# Mutations in a nanobody designed against Clostridium sigma-70

The target is RNA polymerase subunit sigma-70 from Clostridium.

Target sequence: MDKRILEQYIDACAQVKETKAELEKIRRAKKRQEQDVVKGSSHDFPYTMQTYRIEGLAYASMQEPGAEDRLEEVLKERLRNAARIKQDVEVWINTIPVRMQRIIRYRIFEGMTWEQVAIRMGRGATEISMKKEYSRFMG

Starting nanobody, numbered sequentially along the chain: EVQLVESGGGLVQPGRSLTLSCAASGFTVSGYIMGWYRQAPGKQRELVAAILGSVTVYADSVKGRFTISRDNAKNSIYLQMNSLRPEDTALYYCAAHDLDTLTNYWGQGTQVTVSS

All structures and binding effects described here are computed predictions, not experimental measurements.

## Mutant 1

Val55→Ile and Val57→Glu alter the binder's CDR2, where Val55 contacts target Glu72, Leu75 and Lys76, and Val57 contacts target Lys76 and Leu79. Think of the pair as a large downgrade to predicted binding. No reliable bound arrangement emerges, possibly because glutamate brings charge beside nonpolar Leu79. The starting design remains the running best.

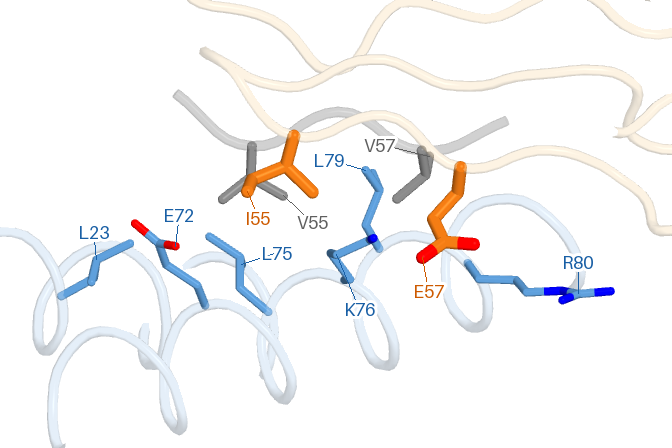
Val55→Ile and Val57→Glu, with old side chains gray, new ones orange, and target residues including Leu75, Lys76 and Leu79 blue. Here and below, any dashes link polar atoms that lie close in one sampled model; the discussion ignores those that don't recur across predictions.

## Mutant 2

In CDR3, Thr101→Pro replaces a residue that grazes target Ile108, and Thr103→Ala one that rests against target Glu110. With these mutations, predicted affinity stays about the same. Pro101 meets target Gly111, while Ala103 keeps only faint contacts, so gain and loss may cancel. Neither mutation is carried forward.

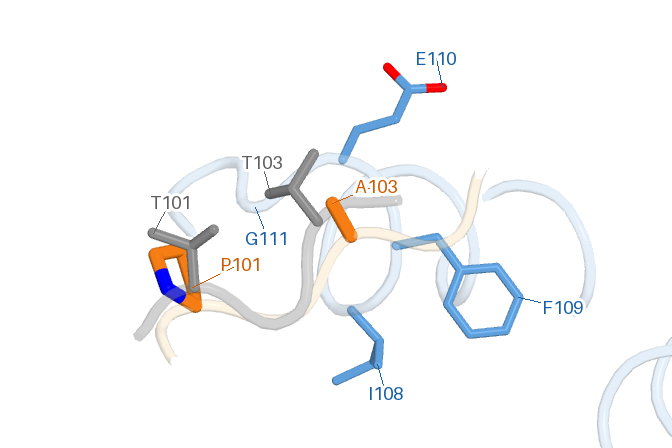
Thr101→Pro and Thr103→Ala beside target residues Ile108 to Gly111.

## Mutant 3

Gly31→Thr changes a CDR1 position with no stable contact. Asn104→Asp changes a CDR3 residue that touches target Lys86 and shares a backbone hydrogen bond with target Phe109. Modeling suggests that the binder gains a great deal of affinity.

Asp104 keeps the backbone bond and forms a salt bridge with Lys86, despite the like charge of target Glu90 nearby. Thr31 makes no lasting contact, so the new charge pair is the likelier cause, though it is not isolated. Both mutations enter the running best.

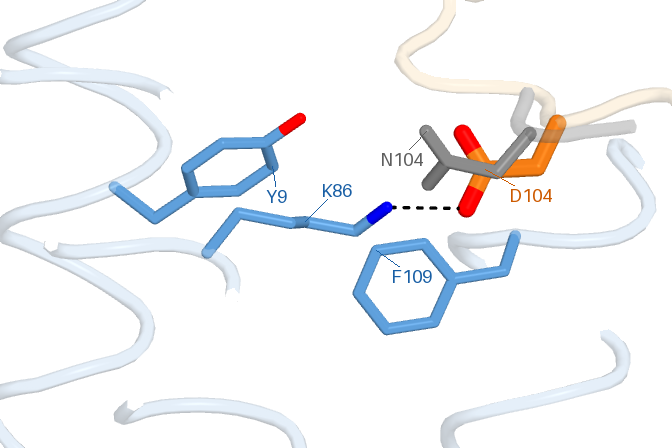
Asn104→Asp with target Tyr9, Lys86 and Phe109.

## Mutant 4

Leu102→Val shortens a CDR3 side chain lying against target Ile10 and Cys13, and Asp104→Leu replaces the partner of target Lys86. Think of this as a large predicted downgrade. Val102 no longer reaches Cys13, and Leu104 touches Lys86 without pairing with its charge. Added nonpolar contacts elsewhere apparently cannot compensate.

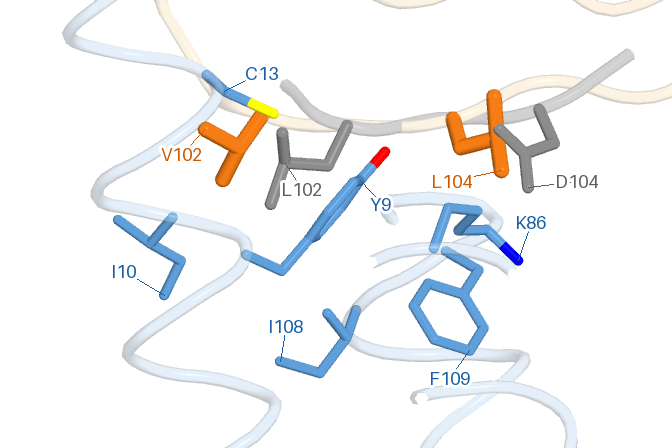
Leu102→Val and Asp104→Leu with target Ile10, Cys13, Lys86 and Phe109.

## Mutant 5

His97→Tyr and Leu102→Tyr alter CDR3, where His97 skims target Lys86 and Leu102 contacts target Ile10 and Cys13. With both tyrosines, affinity is expected to fall sharply. Tyr97 settles against Lys86 and Tyr102 keeps the leucine's partners, so the contacts do not explain the loss.

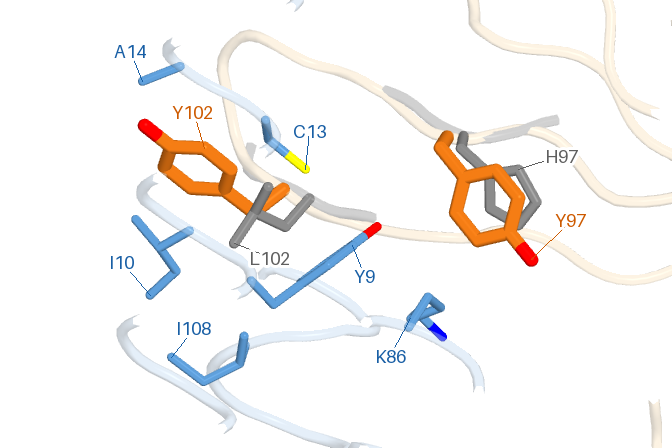
His97→Tyr and Leu102→Tyr with target Ile10, Cys13 and Lys86.

## Mutant 6

Asp100→Arg, Thr101→Glu and Asp104→Leu redistribute CDR3 charge. Asp100 and Asp104 form salt bridges with target Lys17 and Lys86, respectively, while Thr101 brushes target Ile108. Modeling suggests a severe loss of affinity. The binder cannot be placed with confidence, plausibly because both lysines lose their partners and arginine repels Lys17.

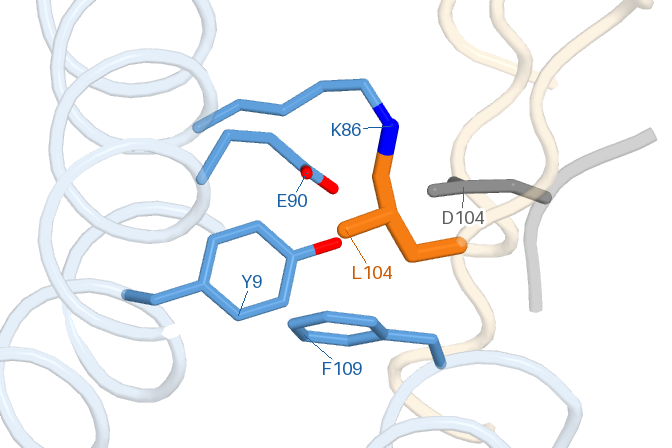
Asp104→Leu with target Lys86, Glu90 and Phe109.

## Mutant 7

Thr56→Glu in CDR2 accompanies His97→Tyr and Asp100→Gln in CDR3. Thr56 and His97 only graze target Lys76 and Lys86, respectively, whereas Asp100 pairs with target Lys17. Think of the set as a major downgrade in the model. All three new residues make marginal contact, and the lost Lys17 salt bridge is the clearest candidate cause.

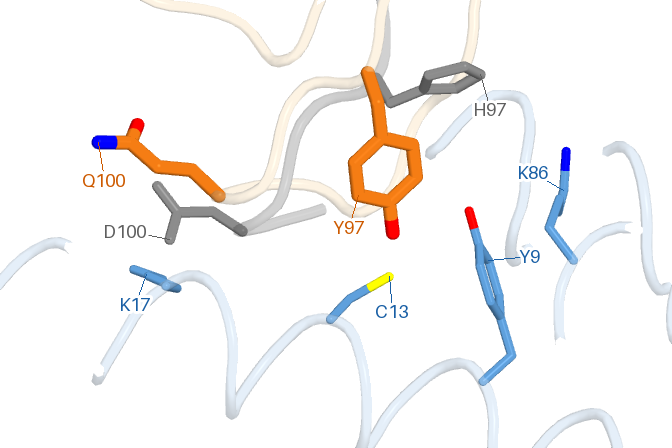
His97→Tyr and Asp100→Gln with target Tyr9, Lys17 and Lys86.

## Mutant 8

Thr101→Pro changes the CDR3 residue near target Ile108, and Asp104→Lys reverses the charge paired with target Lys86. Predicted affinity drops steeply. Pro101 contacts target Glu110 and Gly111, and Lys104 forms a salt bridge with target Glu90. Lys104 also lies against Lys86, however, where repulsion may outweigh the new pairing.

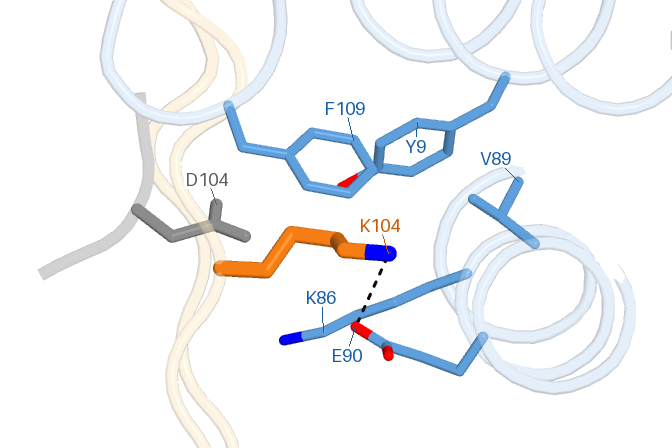
Asp104→Lys with target Tyr9, Lys86, Glu90 and Phe109.

## Mutant 9

Leu52→Met, Ser54→Phe and Val55→Trp add bulk to CDR2. Leu52 contacts target Lys20, Ser54 hydrogen-bonds to target Arg27 and Glu72, and Val55 rests on target Leu75 and Lys76. Modeling suggests that the binder loses much of its affinity. It shifts position, with Met52 on target Leu79 and neither aromatic residue steadily engaged. The rings may be too large for the original fit.

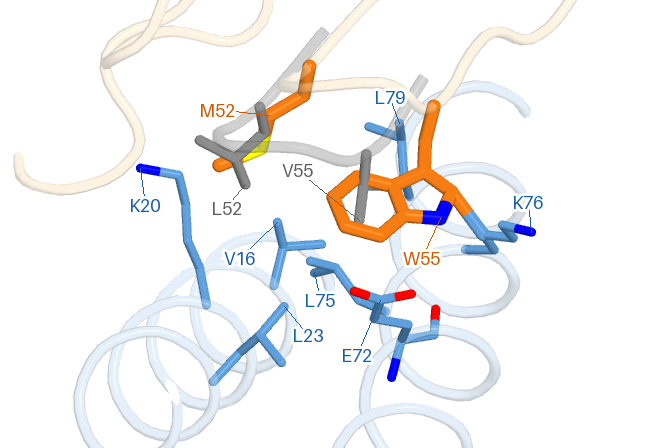
Leu52→Met and Val55→Trp with target Lys20, Leu75, Lys76 and Leu79.

## Mutant 10

His97→Leu, Asp100→Arg and Thr103→Ser replace CDR3 residues that respectively skim Lys86, pair with Lys17 and contact Glu110 on the target. Think of them as a large downgrade to computed binding. Ser103 keeps its contact and Leu97 remains peripheral. Arg100 hardly reaches Lys17, again pointing to the missing salt bridge.

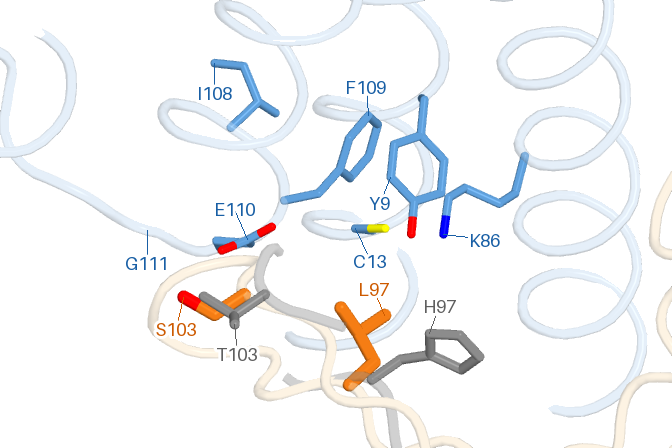
His97→Leu and Thr103→Ser with target Tyr9, Cys13 and Glu110.

## Mutant 11

Leu52→Tyr and Val57→Trp in CDR2 join Leu99→Phe in CDR3. Leu52 contacts target Lys20; Val57 spans target Lys76, Leu79 and Arg80; and Leu99 sits among target Cys13, Val16 and Lys17. With these rings, affinity is expected to decrease. Tyr52 adds target Leu75, but Trp57 keeps only Arg80 and Phe99 loses Lys17. Aliphatic residues at 57 and 99 seem to fit these helices better.

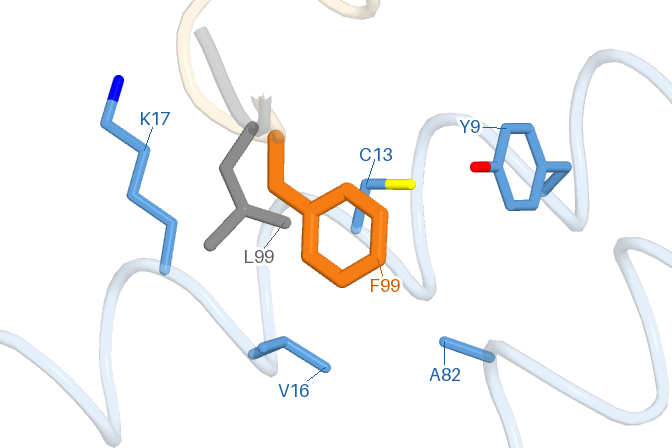
Leu99→Phe with target Cys13, Val16 and Lys17.

## Mutant 12

Thr56→Gln changes a CDR2 residue at the edge of target Lys76, and Asp100→Met replaces the CDR3 partner of target Lys17. Modeling suggests a large loss of affinity. Gln56 stays peripheral, and uncharged Met100 only grazes Lys17. As with glutamine and arginine here, losing the salt bridge is the likely cost.

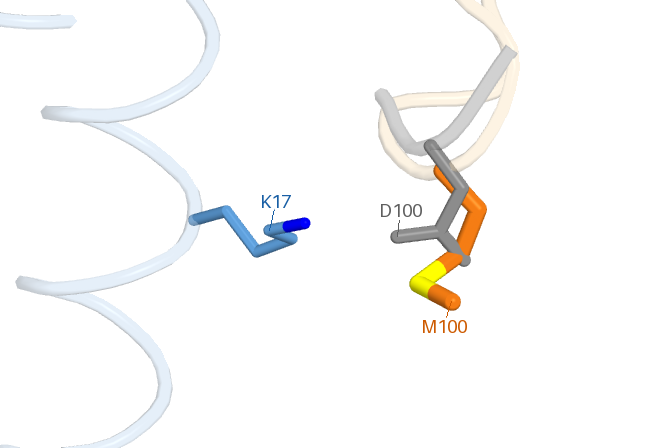
Asp100→Met with target Lys17.

## Mutant 13

Leu99→Trp and Thr103→Met enlarge CDR3, where Leu99 contacts target Cys13, Val16 and Lys17, and Thr103 contacts target Glu110. Think of the pair as a steep predicted downgrade. Met103 spreads across target Phe109 to Gly111, but Trp99 loses Val16, and binder Ser54 loses its bond to target Glu72. The added bulk may disturb how the binder sits.

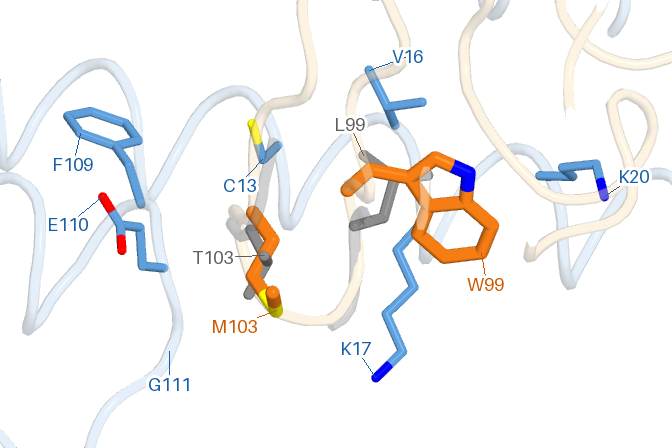
Leu99→Trp and Thr103→Met with target Cys13, Val16, Lys17 and Glu110.

## Mutant 14

Leu52→Ile and Ser54→Gly in CDR2 accompany Thr101→Ser in CDR3. Leu52 contacts target Lys20, Ser54 hydrogen-bonds to target Arg27 and Glu72, and Thr101 brushes target Ile108. With these mutations, affinity is expected to increase.

Ile52 reaches target Val16 and Leu79 as well as Lys20, and binder Ile33 also gains Val16. Gly54 makes no stable contact, but the backbone of binder Gly53 now bonds to Arg27. Ser101 stays peripheral. Flexible glycine and β-branched isoleucine may together seat CDR2 more snugly against the nonpolar surface. All three mutations join the running best.

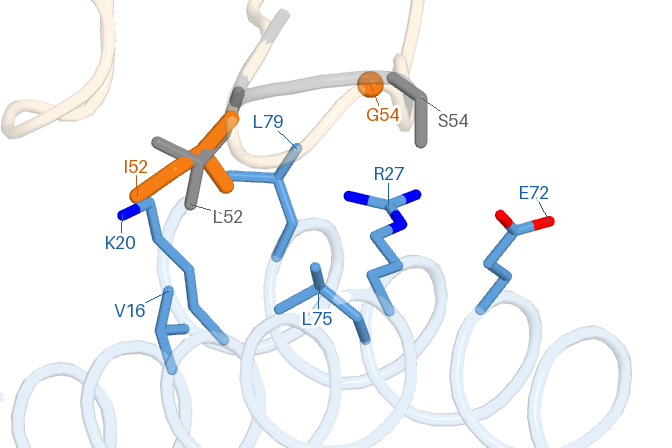
Leu52→Ile and Ser54→Gly with target Val16, Lys20, Arg27 and Leu79.

## Mutant 15

Leu102→Ile, Thr103→Phe and Asp104→Glu alter CDR3. Leu102 now contacts target Tyr9, Ile10, Cys13 and Ile108; Thr103 contacts target Glu110 and Gly111; and Asp104 pairs with target Lys86. Modeling suggests that affinity falls greatly. Phe103 keeps its position's contacts, but Ile102 loses Tyr9 and Ile10. Glu104 retains the salt bridge while approaching target Glu90, and binder Ile33 and Ile52 leave target Val16. Preserving charge appears insufficient when packing deteriorates.

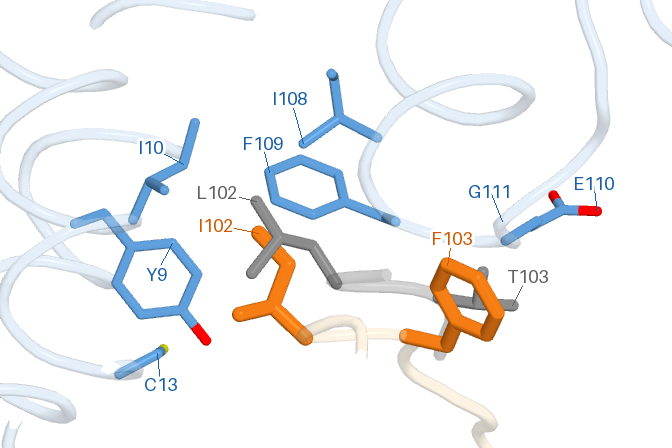
Leu102→Ile and Thr103→Phe with target Tyr9, Ile10, Cys13 and Glu110.

## Mutant 16

Ile52→Leu, Gly54→Ser and Asp104→Asn restore starting residues in CDR2 and CDR3. Ile52 spans target Val16, Lys20 and Leu79, Gly54 has no lasting partner, and Asp104 pairs with target Lys86. Think of the reversal as a large downgrade to modeled binding. Ser54 regains target Arg27 and Asn104 bonds to target Tyr9, but Leu52 keeps only Lys20 and the salt bridge disappears. This supports the explanations for mutants 3 and 14 without separating them.

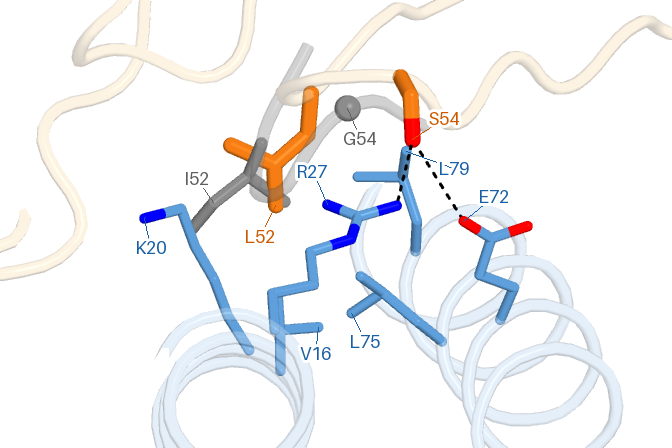
Ile52→Leu and Gly54→Ser with target Val16, Lys20, Arg27 and Leu79.

## Mutant 17

Ala50→Lys changes a CDR2 residue touching target Leu79, and Leu99→Asp changes the CDR3 residue among target Cys13, Val16 and Lys17. With these charges, predicted affinity declines sharply. No dependable complex emerges, probably because charged groups are costly to bury against largely nonpolar surfaces.

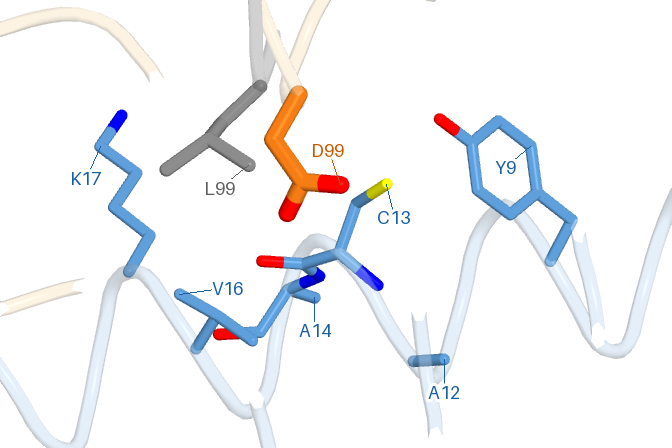
Leu99→Asp, overlaid on the earlier design's pose, with target Cys13, Val16 and Lys17.

## Mutant 18

Ile33→Val trims a CDR1 residue touching target Val16 and Leu79, and Thr103→Pro replaces a CDR3 residue against target Glu110 and Gly111. Modeling suggests a large loss of affinity. Val33 keeps only Leu79, Pro103 keeps only Glu110, and binder Ile52 loses Val16 and Leu79. The shorter side chain, the constrained backbone or both may loosen the fit.

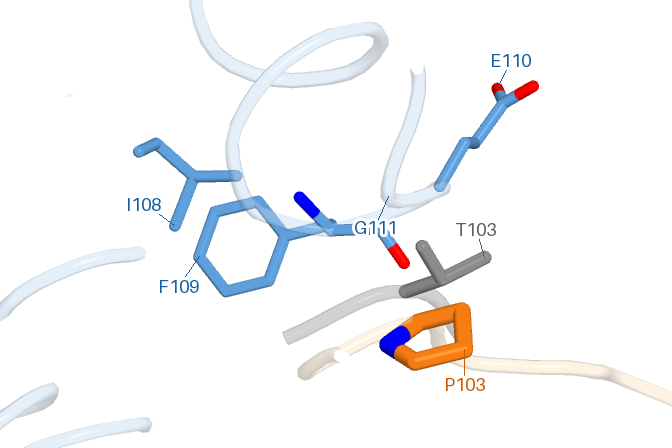
Thr103→Pro beside target residues Ile108 to Gly111.

## The resulting design and what the target favors

Mutant 14 is the overall best, with predicted binding far better than that of the starting design. It carries Gly31→Thr, Leu52→Ile, Ser54→Gly, Thr101→Ser and Asn104→Asp.

Final sequence: EVQLVESGGGLVQPGRSLTLSCAASGFTVSTYIMGWYRQAPGKQRELVAAIIGGVTVYADSVKGRFTISRDNAKNSIYLQMNSLRPEDTALYYCAAHDLDSLTDYWGQGTQVTVSS

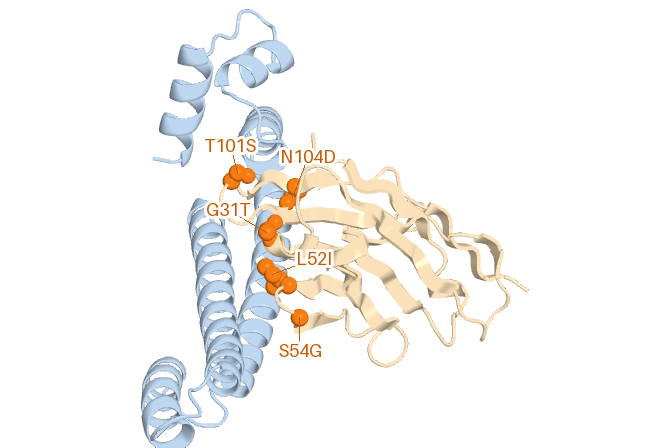
The final complex, with the target pale blue, the binder pale orange and side chains that differ from the start as orange spheres.

The predictions favor compact nonpolar side chains against the target's helices. Binder Ile33 and Ile52 span target Val16 and Leu79, while binder Ala50, Val55 and Val57 line the target helix from Glu72 to Arg80. In CDR3, Leu99 and Leu102 cover the surface around target Cys13.

They also favor aspartate at binder positions 100 and 104, paired with target Lys17 and Lys86. Backbone hydrogen bonds from binder Ser30, Gly53 and Asp104 reach target Lys20, Arg27 and Phe109, respectively, and a small residue at 54 appears to suit CDR2. Binder positions 31, 56 and 101 make little direct contact.

Because the mutations come in groups, these preferences are inferences. On that basis, the predictions argue against neutralizing or reversing either aspartate, placing charges at 50, 57 or 99, and introducing large rings at 54, 55, 57 or 99.